Scientist: What surface does this minibinder cover?

Colleague: It covers part of a STAS/SEC14 domain-containing protein from Planococcaceae: strands bearing acidic and hydrophobic side chains, a neighboring loop and the start of a helix. All structures and binding effects here are computed, not measured.

Scientist: The target sequence is: MLSIVPSKDVETIAIEFEGAVTHEDAMKVDKIIQDKYVDKGQFNIYAIISEEKGASFEGLEESMRMHTEAWDHFHKFAVISSNHGEEQLVEMKRLLPNIEVKYFTLDEMNDAWEWIQE

The starting binder is: SEERKEIFIELLKKMKEVFPDLSNSIDYVERRVGKGDKIDKFLDELKKIVEKRMKTEEYKNNPKAIEFKEEFDKTYEELKKLKNQ

Co-folded model of the target and the binder:
Amino acid sequence: MLSIVPSKDVETIAIEFEGAVTHEDAMKVDKIIQDKYVDKGQFNIYAIISEEKGASFEGLEESMRMHTEAWDHFHKFAVISSNHGEEQLVEMKRLLPNIEVKYFTLDEMNDAWEWIQE
Amino acid sequence: SEERKEIFIELLKKMKEVFPDLSNSIDYVERRVGKGDKIDKFLDELKKIVEKRMKTEEYKNNPKAIEFKEEFDKTYEELKKLKNQ
């Protein structure tokens, strides 16, 4: 399940996922990106993933591959998780080699915003 | 239970007072518990966060942080005990 949460930055969309990132979630994110960012410069994503069990970034990568015109403007991807996802980070960097991906722990939410705004 | 949840929420309020830079993180935890997530999902992670903070020069000799750590440990054990009831 996906919720949009308050963002500190007009160029950044802040998203909270409950459970795994599903194909339906990826489609919702894709629609938001196409509606808000397709015409303009770079954008970032700040994502809070409350549970990484069974999470698959393949569905998200597939959406990004299908809609490259919008997603080519994707610059920074900050991932906040209660579980450190080092395996997921390696896979994300492999799948999305042209974006900056960084993982943050639950207690590093302020550090994640500072990183995005660098 | 409602008792465990109330105890946990009060602990979070005190934690925000002691560690203001964690306010966004604590607000997130409060929101998740309010939406039905179990407190046990976060309790051990919060324990690790407090332990990490108490090892830093900023907090290891800070009286408010020391007092909070003692309260946190007592509350942690109380919440574990109540889970089995």

What does Y28F/D37E/F42L do?

Colleague: Predicted affinity is higher, so this becomes the template, the design we edit next. In binder helix 2, Phe28 keeps tyrosine's contacts with target Glu16, Ile48, Leu106 and Met109 and adds Ser50. The loop edit at 37 ends a close approach to target Glu18, perhaps easing repulsion, while position 42 in helix 3 stays off the interface. No edit can take sole credit.

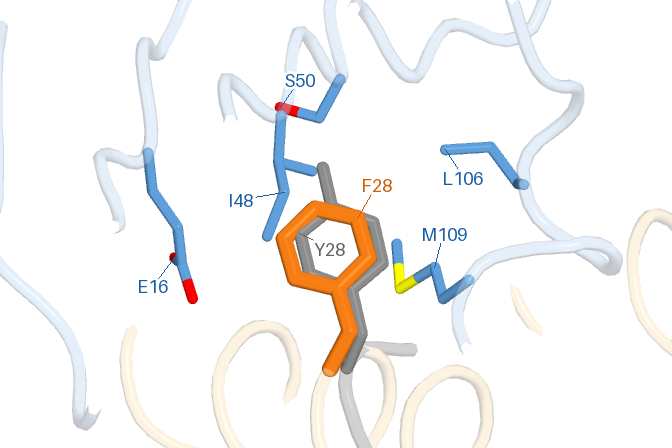
Y28F beside target Glu16, Ile48, Leu106 and Met109, with the old side chain gray, the new orange and target residues blue. Only one of the repeated predictions is pictured each time, with dashes for its possible hydrogen bonds; the discussion ignores those that don't recur across predictions.

Scientist: And E37L/I49H?

Colleague: The modelled interaction gets much weaker, with no reliable placement of the binder. Its Glu37 has no lasting contact to lose, but Ile49 in helix 3 rests against target Asp107, where a polar ring may fit poorly.

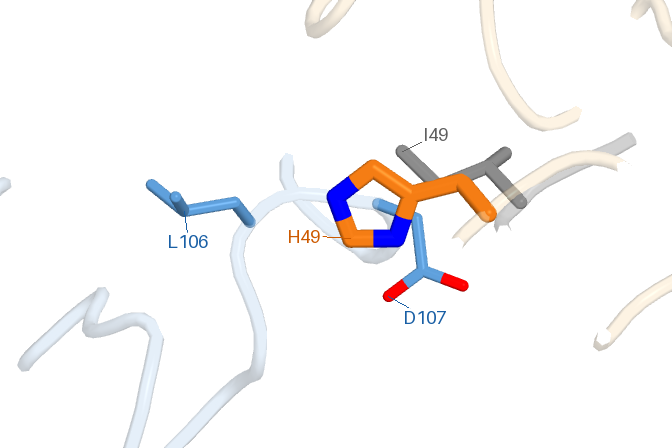
I49H beside target Leu106 and Asp107.

Scientist: What about R31L/E37R/R53S?

Colleague: Predicted affinity is far lower, and the binder shifts. In helix 2, Leu31 loses arginine's salt bridge to target Glu16; in helix 3, Ser53 loses a hydrogen bond to target Asp107's backbone. Binder Arg37 pairs with target Glu16 and Glu18, apparently without compensating.

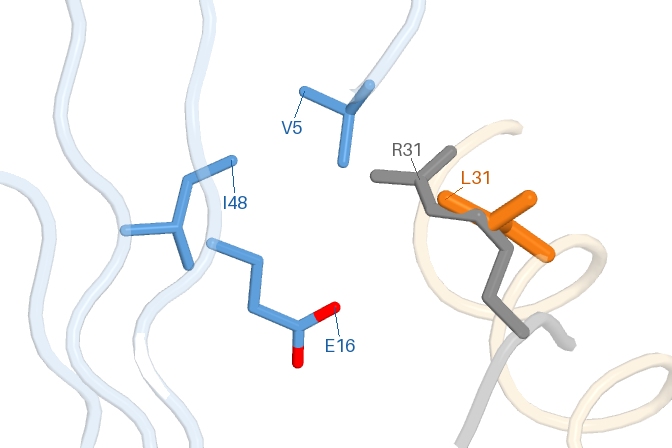
R31L near target Val5, Glu16 and Ile48.

Scientist: How does F28N/R31K/E37W fare?

Colleague: The modelled interaction weakens, and the binder sits differently. Asn28 only grazes target Met27, Asp30 and His67, Lys31 has no stable partner, and Trp37 lies against target Glu69. Small, polar asparagine probably cannot anchor the hydrophobic patch as the ring does.

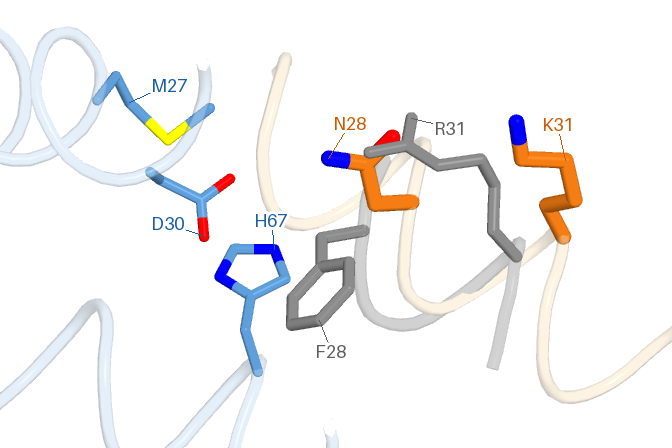
F28N/R31K near target Met27, Asp30 and His67, with the old binder laid onto the new pose.

Scientist: What happens with S25A/K52E?

Colleague: Predicted affinity drops sharply, and no dependable pose emerges. In helix 2, alanine lacks the hydroxyl that binder Ser25 offers to target Leu106's backbone. In helix 3, glutamate reverses the charge that pairs Lys52 with target Asp107. Either loss could matter.

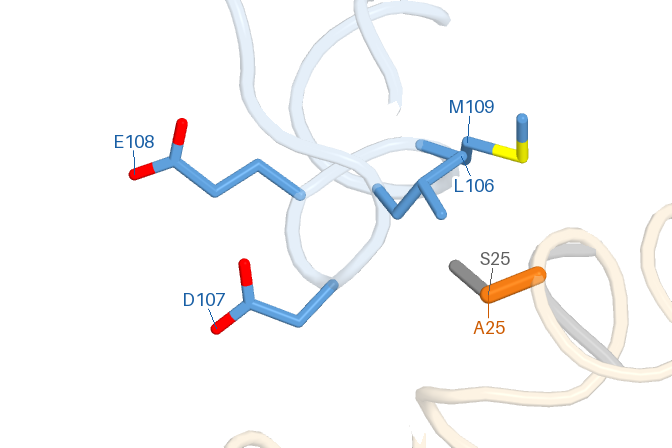
S25A beside target Leu106, Asp107, Glu108 and Met109.

Scientist: And L22T/N24E/R53Y?

Colleague: The modelled interaction is much weaker, and the binder moves. Loop residue Thr22 loses leucine's packing against target Asp107, which also loses its bonds to binder positions 52 and 53. In helix 2, Glu24 hydrogen-bonds to target Tyr46 and Trp113 instead of Asn110, which now bonds to binder Tyr53. The new bonds seem a poor exchange.

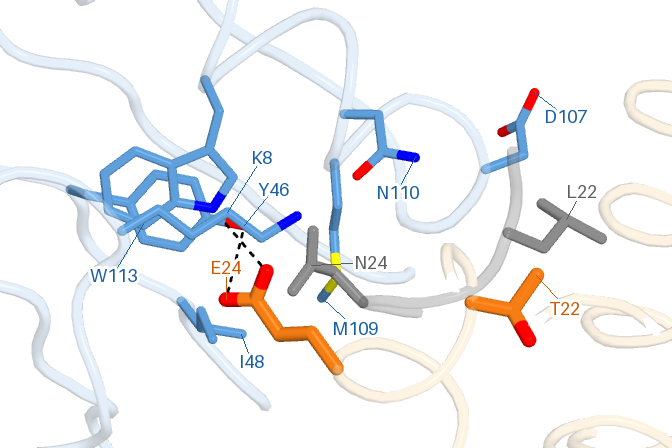
N24E/L22T near target Tyr46, Asp107, Asn110 and Trp113.

Scientist: What comes of F28L/R31V?

Colleague: Predicted affinity is far lower, and the binder's placement is uncertain. Both replacements are hydrophobic, but Leu28 lacks the broad ring covering target Ile48, Leu106 and Met109, and Val31 cannot form a salt bridge with target Glu16. Hydrophobicity alone appears insufficient.

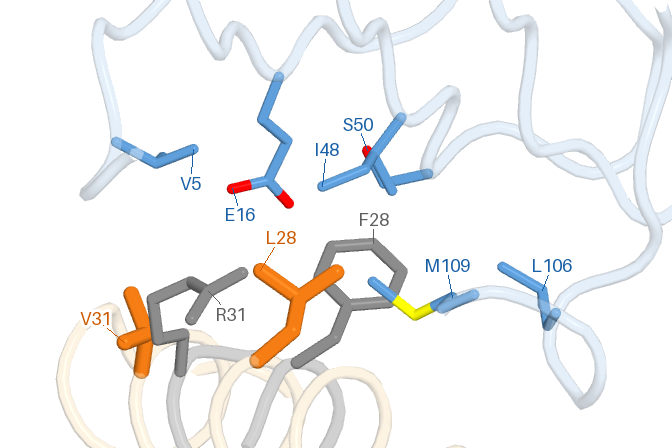
F28L/R31V near target Glu16, Ile48, Leu106 and Met109.

Scientist: How about S23G/N24M?

Colleague: The modelled interaction gets weaker. Binder Ser23 and Asn24, at the start of helix 2, both hydrogen-bond to target Asn110, and those bonds disappear. Met24 extends the packing to target Lys8 and Trp113, but this spot seems to prefer polar partners. Glycine may also loosen the helix.

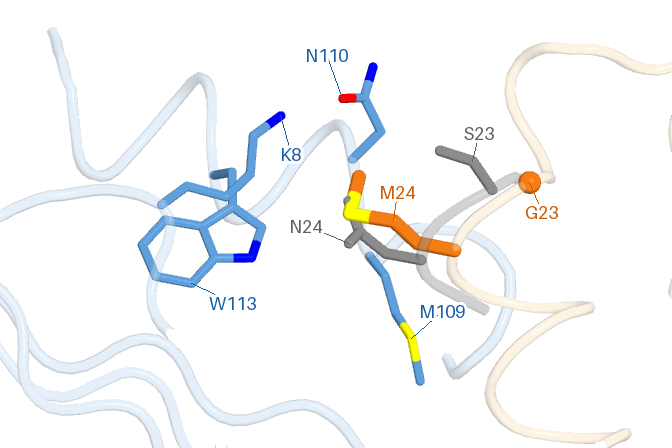
N24M/S23G near target Lys8, Met109, Asn110 and Trp113.

Scientist: And D21N/L22N/N24K?

Colleague: Expected affinity is much lower. Binder loop position 21 still only brushes target Asn110, while Asn22 trades packing for a hydrogen bond to target Asp107's backbone, which binder Arg53 releases. Lys24 keeps the backbone bond to target Asn110 but loses the side-chain one, and may be repelled by target Lys8.

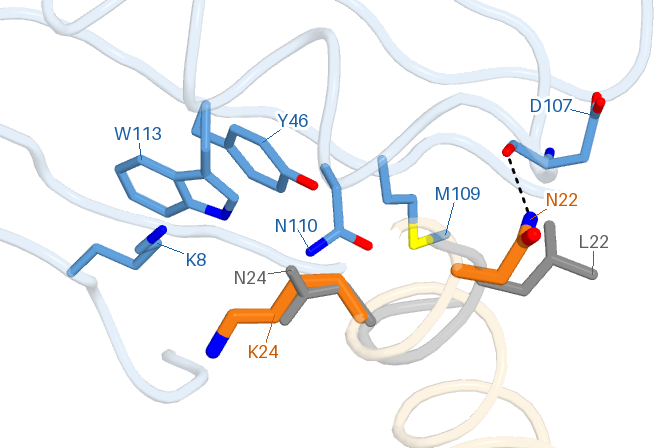
N24K/L22N near target Lys8, Asp107 and Asn110.

Scientist: What does S25E/K35R/K41T give?

Colleague: A far weaker modelled interaction. Binder Glu25 bonds to the target backbone at Glu108 and Met109 instead of Leu106, and binder Ser23 and Asn24 lose contacts with target Asn110, suggesting the longer side chain displaces its neighbors. In helix 2, Arg35 keeps lysine's bridge to target Glu16 but not Glu18. Thr41, in helix 3, loses only a glancing contact.

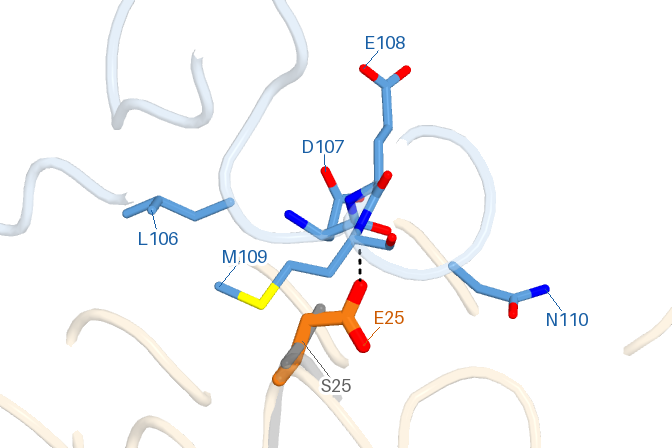
S25E beside target Leu106, Glu108, Met109 and Asn110.

Scientist: What about F28K/I49H/R53N?

Colleague: Predicted affinity falls steeply, leaving no trustworthy pose. The binder exchanges its ring for a charge at a largely hydrophobic patch, and replaces Ile49 and Arg53, both partners of target Asp107. Any of these could contribute.

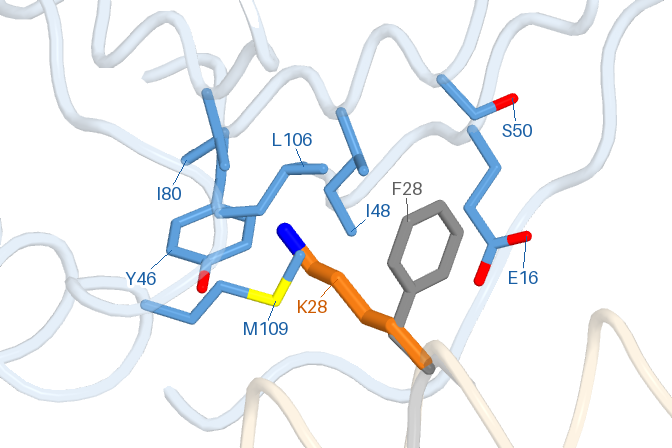
F28K near target Glu16, Ile48, Leu106 and Met109, with the variant laid onto the earlier design's pose.

Scientist: And N24D/F28Y?

Colleague: The modelled interaction gets stronger, and this variant becomes the template. Binder Asp24 keeps asparagine's contacts with target Met109 and Asn110 and adds a salt bridge to Lys8. Binder Ser23 gains a backbone bond to that same Asn110, while Tyr28 covers phenylalanine's patch except target Ser50. Adding a complementary charge without adding bulk plausibly helps, though the edits are not separated.

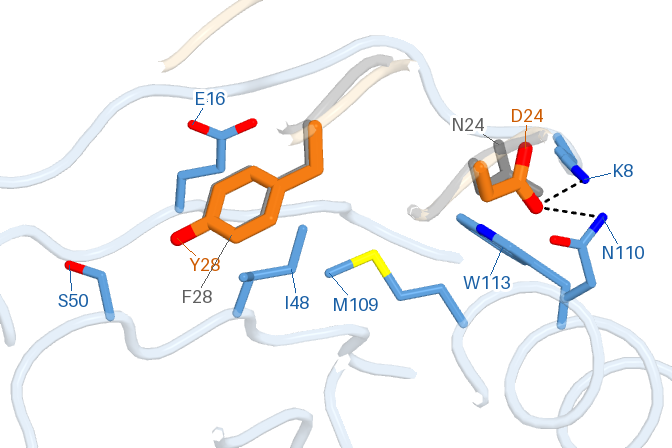
F28Y/N24D near target Lys8, Glu16, Ile48 and Asn110.

Scientist: How does D24F/Y28F compare?

Colleague: Predicted affinity is much lower. Binder Phe24 reaches target Trp113 but gives up the Lys8 salt bridge and the side-chain bond to Asn110. Binder Phe28 keeps tyrosine's contacts and is tolerated in the previous template, so position 24 is the likelier cause.

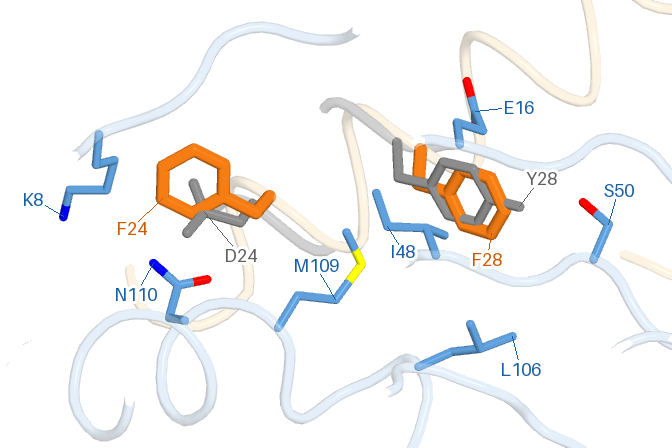
D24F/Y28F near target Lys8, Ile48, Met109 and Asn110.

Scientist: What happens with R31Q/K35D?

Colleague: Predicted affinity is about the same, and the template stays. The binder loses its salt bridges to target Glu16 and Glu18, but its Gln31 and Tyr28 now hydrogen-bond to that Glu16. These bonds may compensate, or the bridges may contribute little.

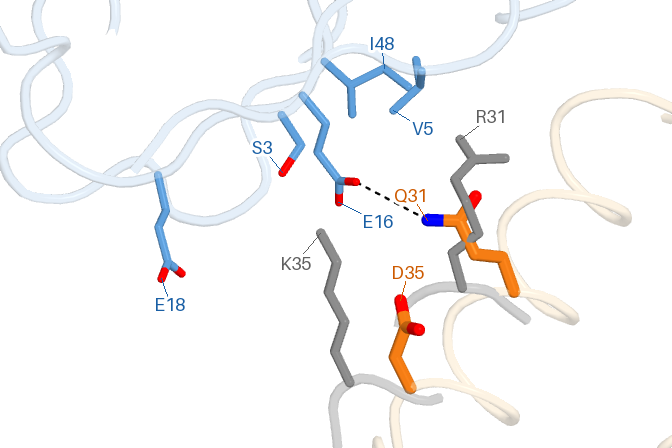
R31Q/K35D near target Val5, Glu16 and Glu18.

Scientist: And D24P/R53M?

Colleague: The modelled interaction weakens greatly. Binder Pro24 still packs but has neither a charge nor a backbone NH, and the bonds from positions 23 and 24 to target Asn110 vanish, along with the Lys8 bridge. Binder Met53 also loses arginine's bond to target Asp107's backbone, so the cost may be shared.

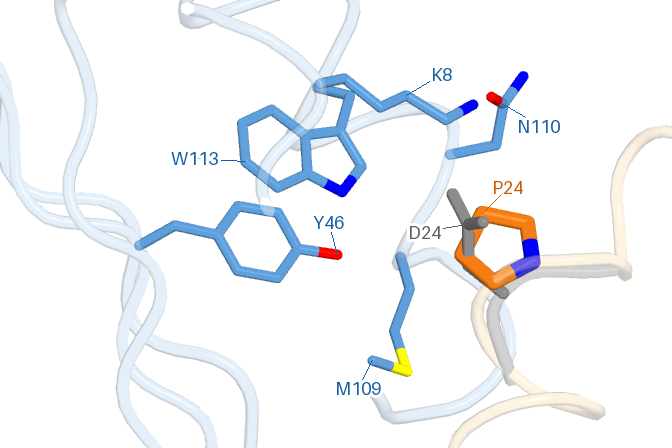
D24P near target Lys8, Met109, Asn110 and Trp113.

Scientist: What does L22F/K35A/I49R do?

Colleague: Predicted affinity is far lower. Binder Phe22 still lies against target Asp107, and Arg49 replaces packing with a salt bridge there and a bond to target Leu106's backbone. Binder Ala35 loses bridges that seem dispensable in R31Q/K35D. The contacts do not explain this drop.

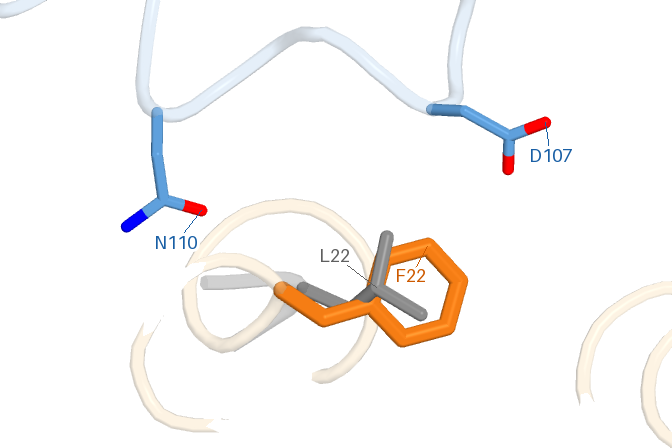
L22F beside target Asp107 and Asn110.

Scientist: Which design is best overall?

Colleague: The template produced by N24D/F28Y: SEERKEIFIELLKKMKEVFPDLSDSIDYVERRVGKGEKIDKLLDELKKIVEKRMKTEEYKNNPKAIEFKEEFDKTYEELKKLKNQ

With Tyr28 restored, it differs from the start by N24D/D37E/F42L. Its predicted affinity is much higher than the starting binder's, and its interface is modelled with confidence.

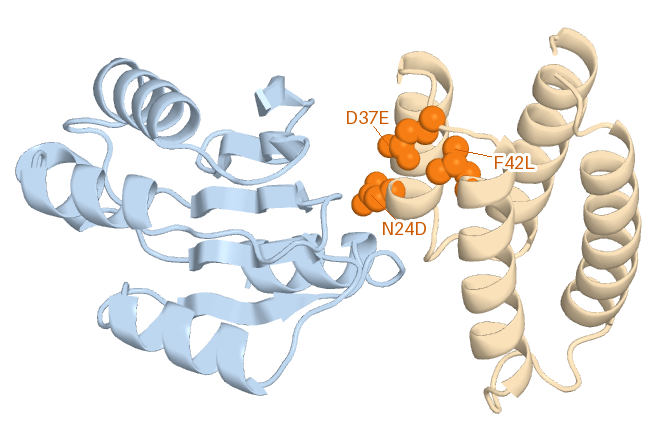
The final complex, with the target pale blue, the binder pale orange and the N24D/D37E/F42L side chains as orange spheres.

Scientist: So what does this target want from a binder?

Colleague: The predictions favor an aromatic ring, tyrosine or phenylalanine, at binder position 28, over target Ile48, Leu106 and Met109. They favor short polar side chains at the start of helix 2: Ser23 for target Asn110, Asp24 for target Lys8 and Asn110, and Ser25 for target Leu106's backbone. Around target Asp107, they favor packing from binder Leu22 and Ile49 and polar bonds from the basic Lys52 and Arg53. Binder positions 31 and 35 appear more tolerant, at least of polar replacements.

Because the edits come in groups, the cautions are inferences: avoid bulky side chains or proline at 24, losing the serine at 25 or the ring at 28, and disturbing the residues around target Asp107, even when a replacement offers new contacts.